# Reading an antibody interface on a Trm112 family protein

The target, a Trm112 family protein from Chromatiales: MIDRKLVEILRCPVTRQAVTVAPKDRLRELNAAIDAGELCHPDGRKVEAPLETALVTSDGSRIYPVRDGIPIMLADEAIVAAPETAQDA

The starting antibody Fv: VH: EVQLVESGGGLVQPGGSLRLSCAASGFTVSDRIIHWVRQAPGKGLEWVASINAYRGSTYYADSVKGRFTISADTSKNTAYLQMNSLRAEDTAVYYCARHRDPTLGDLSVGFAYWGQGTLVTVSS VL: DIQMTQSPSSLSASVGDRVTITCRASQDISNKLAWYQQKPGKAPKLLIYSASTLQSGVPSRFSGSRSGTDFTLTISSLQPEDFATYYCQQTYSPYYSVTFGQGTKVEIK

Co-folded model of the target and the binder:
Amino acid sequence: MIDRKLVEILRCPVTRQAVTVAPKDRLRELNAAIDAGELCHPDGRKVEAPLETALVTSDGSRIYPVRDGIPIMLADEAIVAAPETAQDA
Amino acid sequence: EVQLVESGGGLVQPGGSLRLSCAASGFTVSDRIIHWVRQAPGKGLEWVASINAYRGSTYYADSVKGRFTISADTSKNTAYLQMNSLRAEDTAVYYCARHRDPTLGDLSVGFAYWGQGTLVTVSS
Amino acid sequence: DIQMTQSPSSLSASVGDRVTITCRASQDISNKLAWYQQKPGKAPKLLIYSASTLQSGVPSRFSGSRSGTDFTLTISSLQPEDFATYYCQQTYSPYYSVTFGQGTKVEIK
């Protein structure tokens, strides 16, 4: 769905890392954790909707949703395992 | 630090009821799945029930369906196992357990946190 | 329903021995397998998850491996504190409906 050439030029808005499309097994794990209430955004809001697809930073530290083929490359829409404080950001 | 503490075990007659508690600290019970696992004397581990307090979903082993009810009270940060119609084969140490903390690099599950267990004896 | 067949049910070994315990899953579970150690009167302790990843604080003499649906826990040089019962657990069903092996008791010879 998302253009591979677009993914090659996308960068994390926080760390400037390159991103890749999450593999299907990885996406399944992410969606199971979302259903369990274990993933959130940096401000602590739980991720409520399952991911259609996702972009993962090269170090794996941040994940960004893709919705209707549009990558949501916004710092506050990142998916994380624990809330971030202002000092952490 | 994450801790789980079971309570409510004891001696009960067949057909009786008990409610077990799993008091959690170091995390909020609606943020993680809580499991009950039991172990009969001299036997292996048997999963009993799980609760997703975030979604309100509950899951049971066939051996306890219809007799046991798992619940959570987020205001007390505690999960419960209501055990009704108890049988001799329900005699066991009951543990509550929780998965390891996820990281984005590793969402693998494994029960990293266990309580010390509470003994339930079903005997006349 | 995924069944885990663990073998042997017990073994006797000496300090310093290499010990191998196996689990077989009734279907493909990918690498979604955990190993636990349990000493008498204590709760189980997580040793390994994802078939081969060592839990923090677990000695490096413990290792895990996978070949298809066969999983192996190895203790490279058995220590006195390793006499315990070991359990495998499938974790393929995310968060629910977990299944344990029957256990392997490791005794001192």

The site spans a helical stretch of the target from Arg26 to Ala36, loops carrying Glu38, Leu39, Lys46, Glu48, Ser61 and Val80, and Ile63 on a strand. Antibody residues are marked heavy or light and numbered sequentially along each chain; all others are the target's.

Every structure here, and every verdict on binding, comes from computation rather than experiment. Each round edits the baseline, the best design so far.

## Around the helix and its flanking loops

What do heavy N52Y and L104Y do to the starting design?

By the model, it becomes much less likely to bind. Heavy Asn52 in CDR-H2 hydrogen-bonds to the Asp35 backbone, while heavy Leu104 in CDR-H3 lies against Ser61, Arg62, Ile63 and Val80. Either tyrosine may be too bulky, but the variant has no reliable pose to show which.

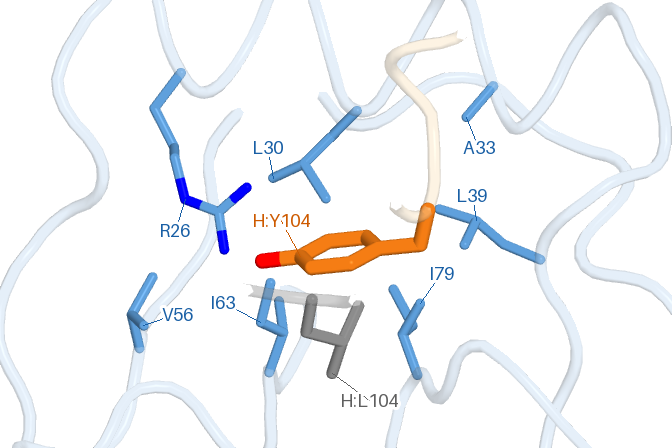
Heavy L104Y overlaid on the baseline pose near Arg26, Leu39 and Ile63, with the old side chain gray, the new one orange and target residues blue. In every panel, a dashed line is a polar contact in that particular model; the discussion ignores those that don't recur across predictions.

How do heavy I33M and T103V fare?

The predicted chance of binding hardly moves. Heavy Met33 keeps isoleucine's contact with Ala36, and heavy Val103 has no steady partner. Backbone hydrogen bonds appear, but heavy Arg55 loses its salt bridge to Asp35, perhaps offsetting them. The baseline stays.

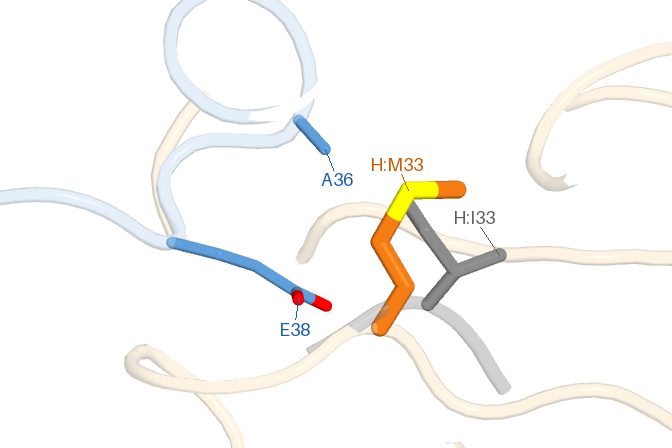
Heavy I33M beside Ala36 and Glu38.

What follows from heavy D31S with light Y95M?

The model finds binding far less likely and settles on no pose. Serine cannot keep heavy Asp31's salt bridge to Lys46. Methionine lacks the ring and hydroxyl with which light Tyr95 covers Ala32, Ala33 and Ala36 and hydrogen-bonds to Glu38.

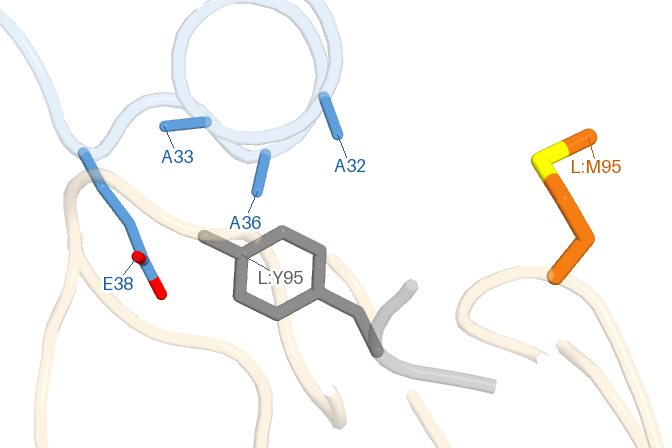
Light Y95M overlaid on the baseline pose by Ala32, Ala33, Ala36 and Glu38.

What about heavy T103V with S108L?

This design is more likely to bind, by the model, and becomes the baseline. Heavy position 103 only grazes Ala81 either way. Heavy Ser108 has no steady contact, whereas leucine reaches Glu29 on the helix. That packing plausibly helps, although light Tyr95 gives up some of its own.

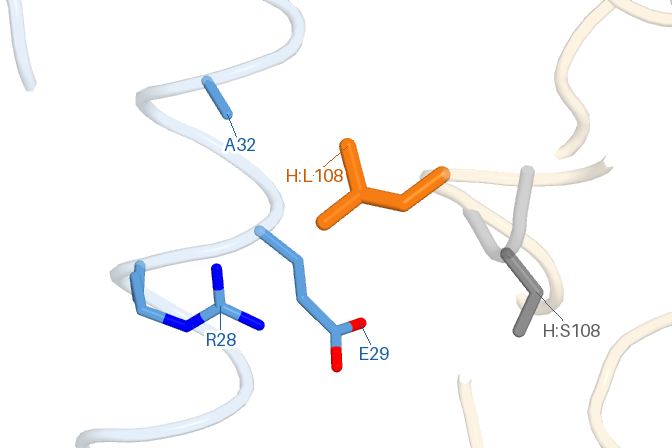
Heavy S108L near Arg28, Glu29 and Ala32.

## The acidic patch and CDR-H3

How does the baseline respond to heavy Y54R and G105K?

It is about as likely to bind, by the model, so neither edit is kept. Heavy position 54 trades packing on Gly37 and Lys46 for a salt bridge to Glu48 and hydrogen bonds to the Ile34 and Asp35 backbones. Heavy Lys105, like glycine, merely brushes Arg26.

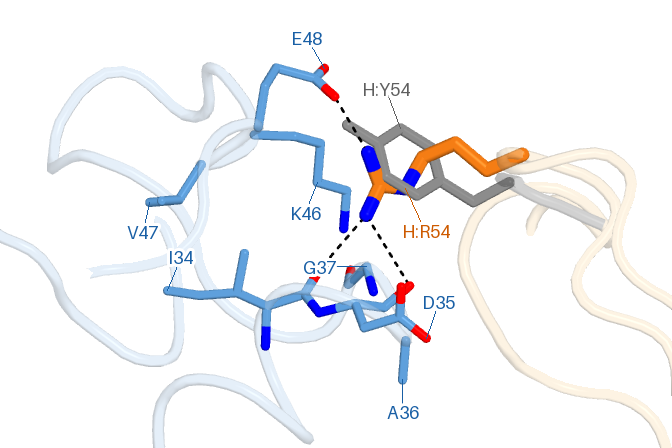
Heavy Y54R among Ile34, Asp35, Lys46 and Glu48.

Where do heavy R55I and P102R lead?

Binding becomes much less likely in the model, with no dependable pose. Heavy Arg55 pairs with Asp35 and hydrogen-bonds to the backbones of Ile34, Asp35 and Glu48; isoleucine's side chain can do neither. Replacing heavy Pro102, at the edge of the interface, may also loosen CDR-H3.

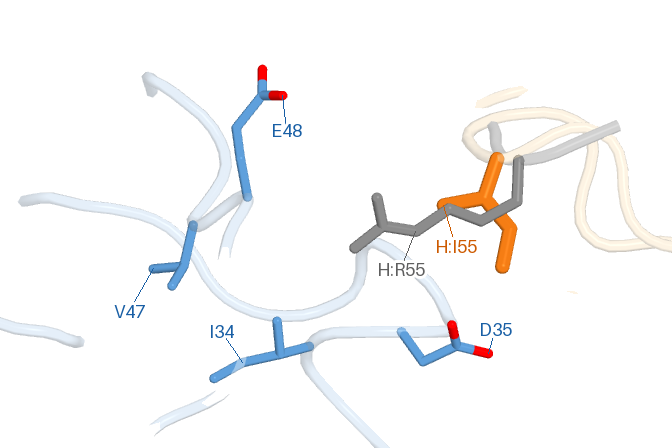
Heavy R55I overlaid on the baseline pose near Ile34, Asp35 and Glu48.

What happens with heavy R55K and L107Y?

The pair is far less likely to bind, by the model. Heavy Lys55 keeps the Asp35 salt bridge but loses arginine's backbone hydrogen bonds, suggesting that charge alone may not suffice. However, heavy Tyr107 also leaves leucine's place on Glu29 and Leu30 for Ala33, so either edit could be responsible.

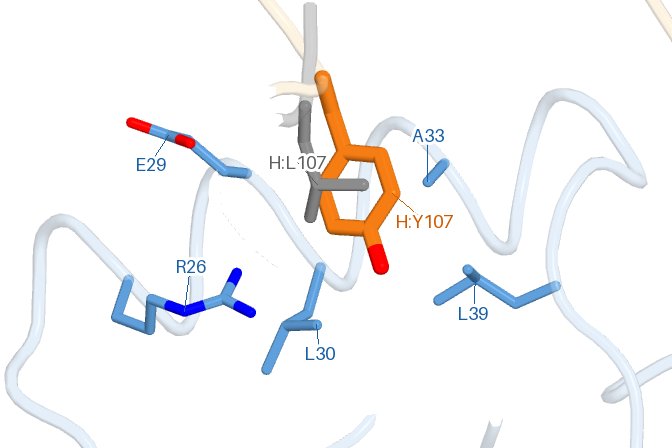
Heavy L107Y near Glu29, Leu30 and Ala33.

And heavy Y54R paired with L108S?

The model makes binding much less likely and yields no trustworthy pose. Heavy Arg54 was tolerated alongside Leu108 and Lys105, so suspicion falls on losing the leucine's packing against Glu29, perhaps compounded by losing heavy Tyr54's ring.

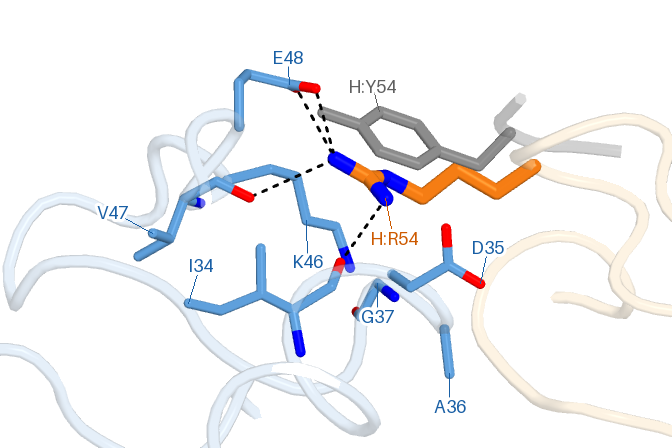
Heavy Y54R with Gly37, Lys46 and Glu48.

## Where the heavy and light loops meet the target

What comes of heavy R32P, L107M and L108Q with light Y92Q?

Their predicted likelihood of binding is far lower, and no firm pose emerges. The edits disturb heavy Arg32 on Glu38, both heavy leucines on Glu29, and light Tyr92 on Arg28. Glutamines probably cover the helix less well, and proline may distort CDR-H1.

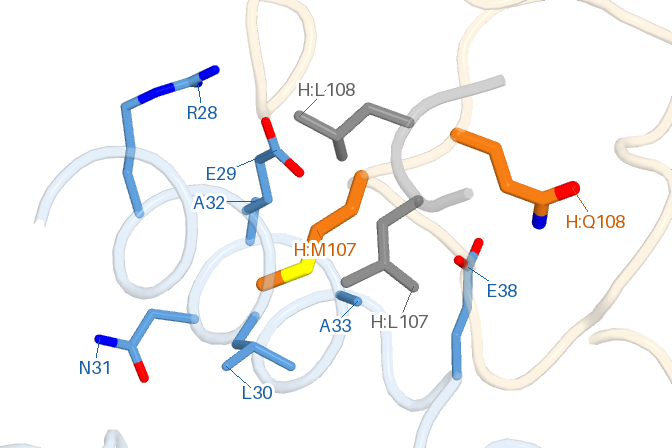
Heavy L107M and L108Q overlaid on the baseline pose along Glu29, Leu30 and Ala33.

How do heavy R32H, R55E and L104R fare with light K32R?

By the model, the variant is much less likely to bind, and its placement is unresolved. Heavy Glu55 would face acidic Asp35, and heavy Arg104 would bring charge to a largely nonpolar patch near Arg26 and Arg62. The other edits alter contacts with Glu38 and Glu29.

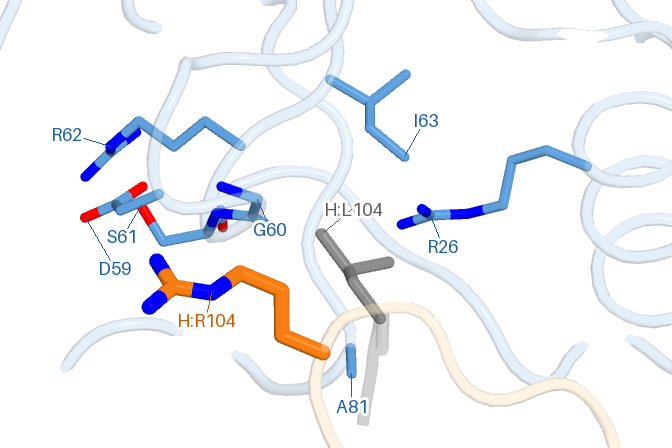
Heavy L104R overlaid on the baseline pose by Arg26, Ser61, Arg62 and Ile63.

What is the effect of heavy R55V with L104Y?

The modelled chance of binding drops sharply, leaving no convincing pose. Valine removes heavy Arg55's polar network, while tyrosine puts a rigid ring where heavy Leu104 fits against Leu39, Ile63 and Val80.

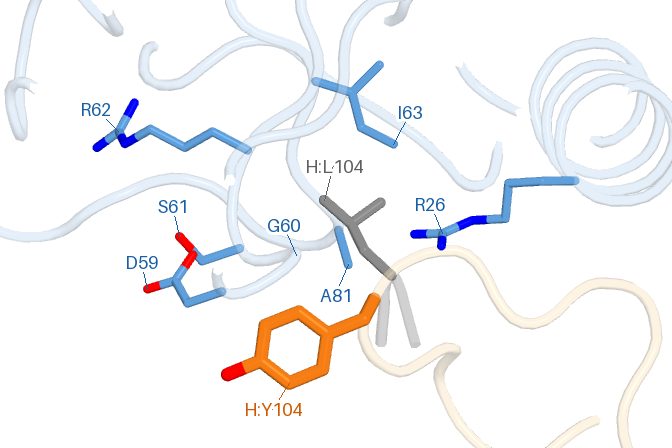
Heavy L104Y overlaid on the baseline pose by Arg26, Ser61 and Ile63.

What about heavy I33V and R55H with light Y92H and Y95G?

This combination is far less likely to bind, by the model, and has no settled pose. Every side chain shrinks, probably thinning contact with Arg28, Ala32 and Ala36. Histidine, shorter and mostly neutral, is also unlikely to match heavy Arg55 at Asp35.

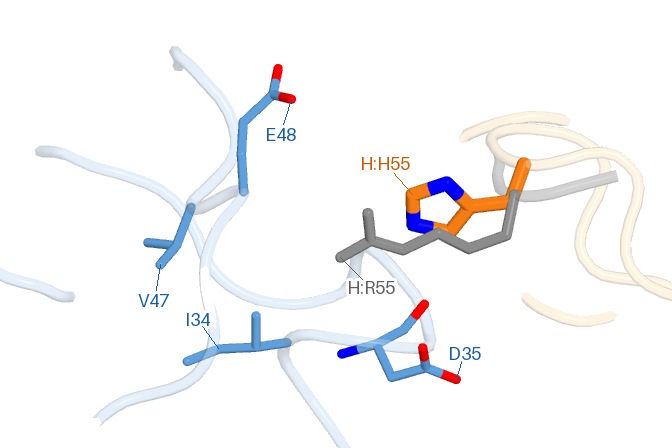
Heavy R55H overlaid on the baseline pose near Ile34, Asp35 and Glu48.

## The Leu39 and Ile63 patch and its surroundings

What do heavy L104M and G105K bring?

The model rates this design more likely to bind, making it the baseline. Heavy Met104 retains the backbone hydrogen bond to Arg26 and packing on Leu39, Ser61, Ile63 and Val80, while heavy Lys105 makes little contact. Heavy Pro102 gains packing on Glu38, and heavy Leu108 on Ala32 and Ala33. Flexible methionine may let the loop settle, though neither edit is tested alone.

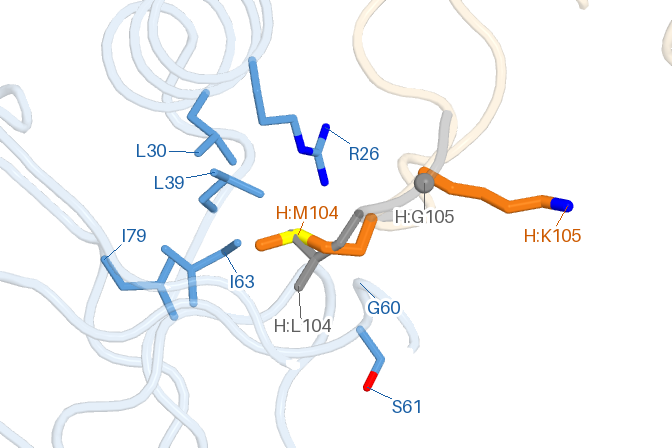
Heavy L104M and G105K near Arg26, Leu39, Ser61 and Ile63.

How do heavy D31S, M104I and L108P combine with light Y95S?

Together they leave binding much less likely in the model, without a credible pose. The serines give up the Lys46 salt bridge and light Tyr95's reach to Asp35. Branched isoleucine may fit the patch poorly, and proline would struggle to replace heavy Leu108 across Ala32, Ala33, Ala36 and Glu38.

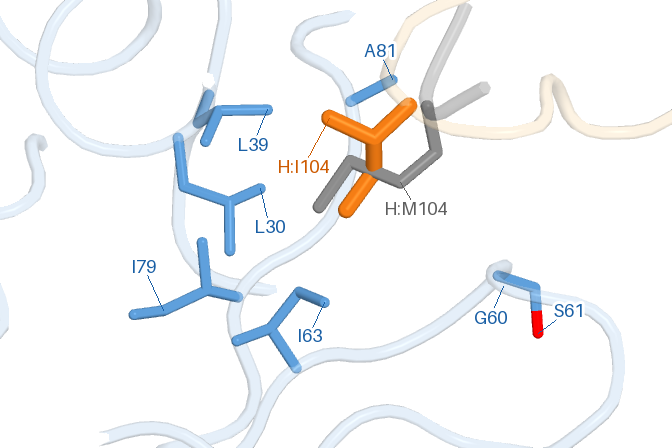
Heavy M104I near Leu39, Ser61 and Ile63.

What results from heavy I33E, N52F and M104Y with light Y92D?

The design is far less likely to bind, by the model, which cannot place it reliably. Heavy Glu33 puts charge against nonpolar Ala36, heavy Phe52 forfeits side-chain hydrogen bonding to Asp35, and light Asp92 removes the ring on Arg28. Heavy Tyr104 again accompanies a steep decline, always with other edits.

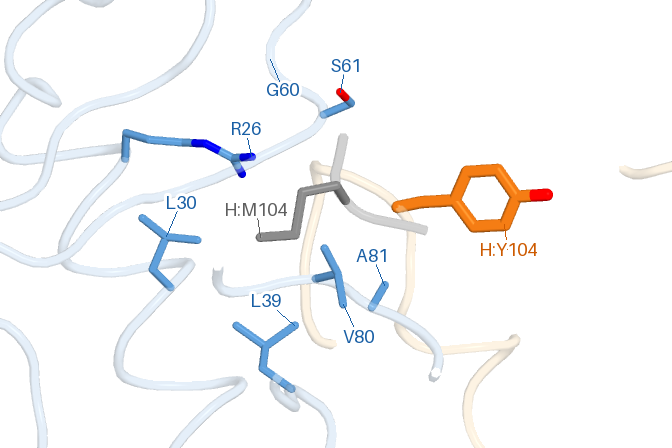
Heavy M104Y overlaid on the baseline pose among Arg26, Leu39 and Val80.

Where do heavy D31W, I33M and V103T with light S93R take the design?

It becomes more likely to bind, by the model, and all four edits enter the baseline. Heavy Trp31 swaps the Lys46 salt bridge for packing on Cys40 and Lys46, plus a backbone hydrogen bond to Lys46. This broader contact is a plausible cause, since heavy positions 33 and 103 keep their contacts and light Arg93 sits near like-charged Arg28.

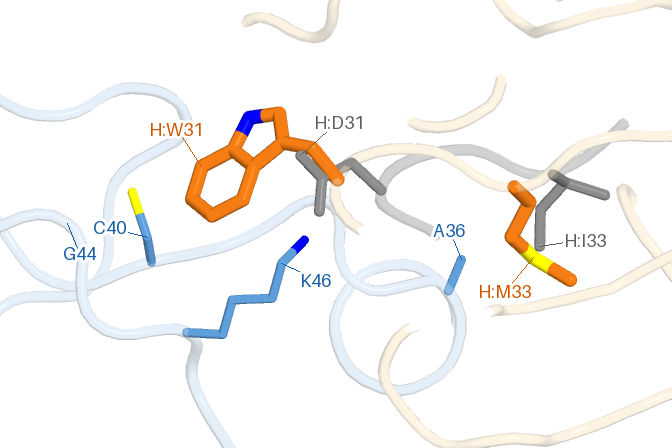
Heavy D31W and I33M beside Ala36, Cys40 and Lys46.

What do heavy P102A and L107P do?

The predicted chance of binding falls steeply, with no clear pose, so the baseline stands. Alanine reduces the side chain lying on Glu38 and Ala81, and proline replaces the leucine on Glu29 and Ala33. Shifting the proline may also reshape CDR-H3.

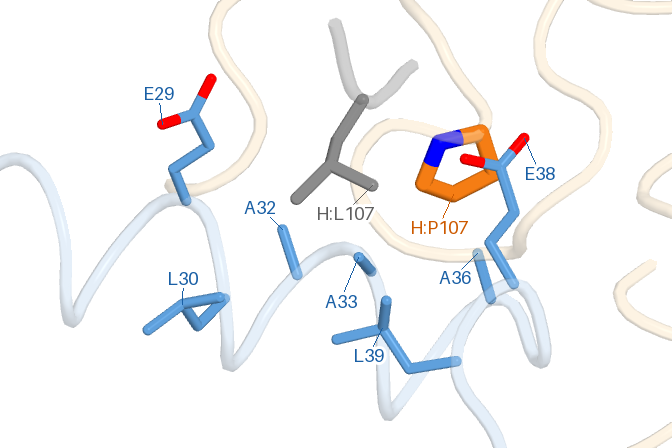
Heavy L107P overlaid on the baseline pose near Glu29, Leu30 and Ala33.

## What the target wants

The best design carries heavy D31W, I33M, L104M, G105K and S108L with light S93R; heavy position 103 is back to threonine. By the model, it is far more likely to bind than the start.

Its sequence: VH: EVQLVESGGGLVQPGGSLRLSCAASGFTVSWRMIHWVRQAPGKGLEWVASINAYRGSTYYADSVKGRFTISADTSKNTAYLQMNSLRAEDTAVYYCARHRDPTMKDLLVGFAYWGQGTLVTVSS VL: DIQMTQSPSSLSASVGDRVTITCRASQDISNKLAWYQQKPGKAPKLLIYSASTLQSGVPSRFSGSRSGTDFTLTISSLQPEDFATYYCQQTYRPYYSVTFGQGTKVEIK

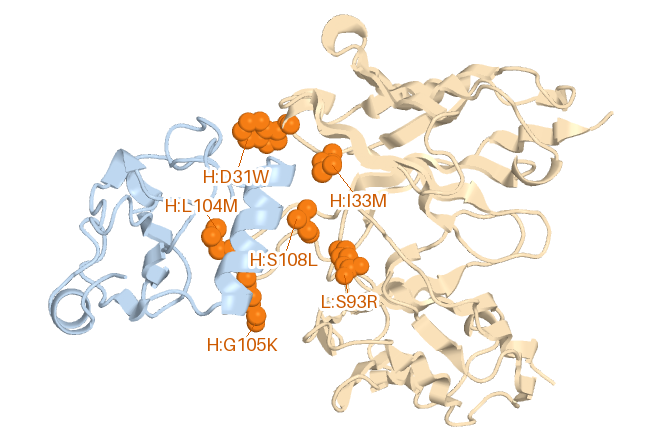
The final complex, with the target pale blue, the binder pale orange and side chains that differ from the start as orange spheres.

Because edits come in groups, individual preferences are inferences. The predictions favor nonpolar CDR-H3 side chains: methionine at heavy 104 on the Leu39 and Ile63 patch, leucines at heavy 107 and 108 along the helix, and proline at heavy 102. Around Asp35 they favor heavy Arg55 and Asn52, with light Tyr95. Heavy Trp31 suits Cys40 and Lys46, light Tyr92 covers Arg28, and light Lys32 pairs with Glu29.

The predictions argue against replacing heavy Arg55, even with lysine; putting tyrosine, arginine or isoleucine at heavy 104; adding proline at heavy 107 or 108; and shrinking the two light-chain tyrosines.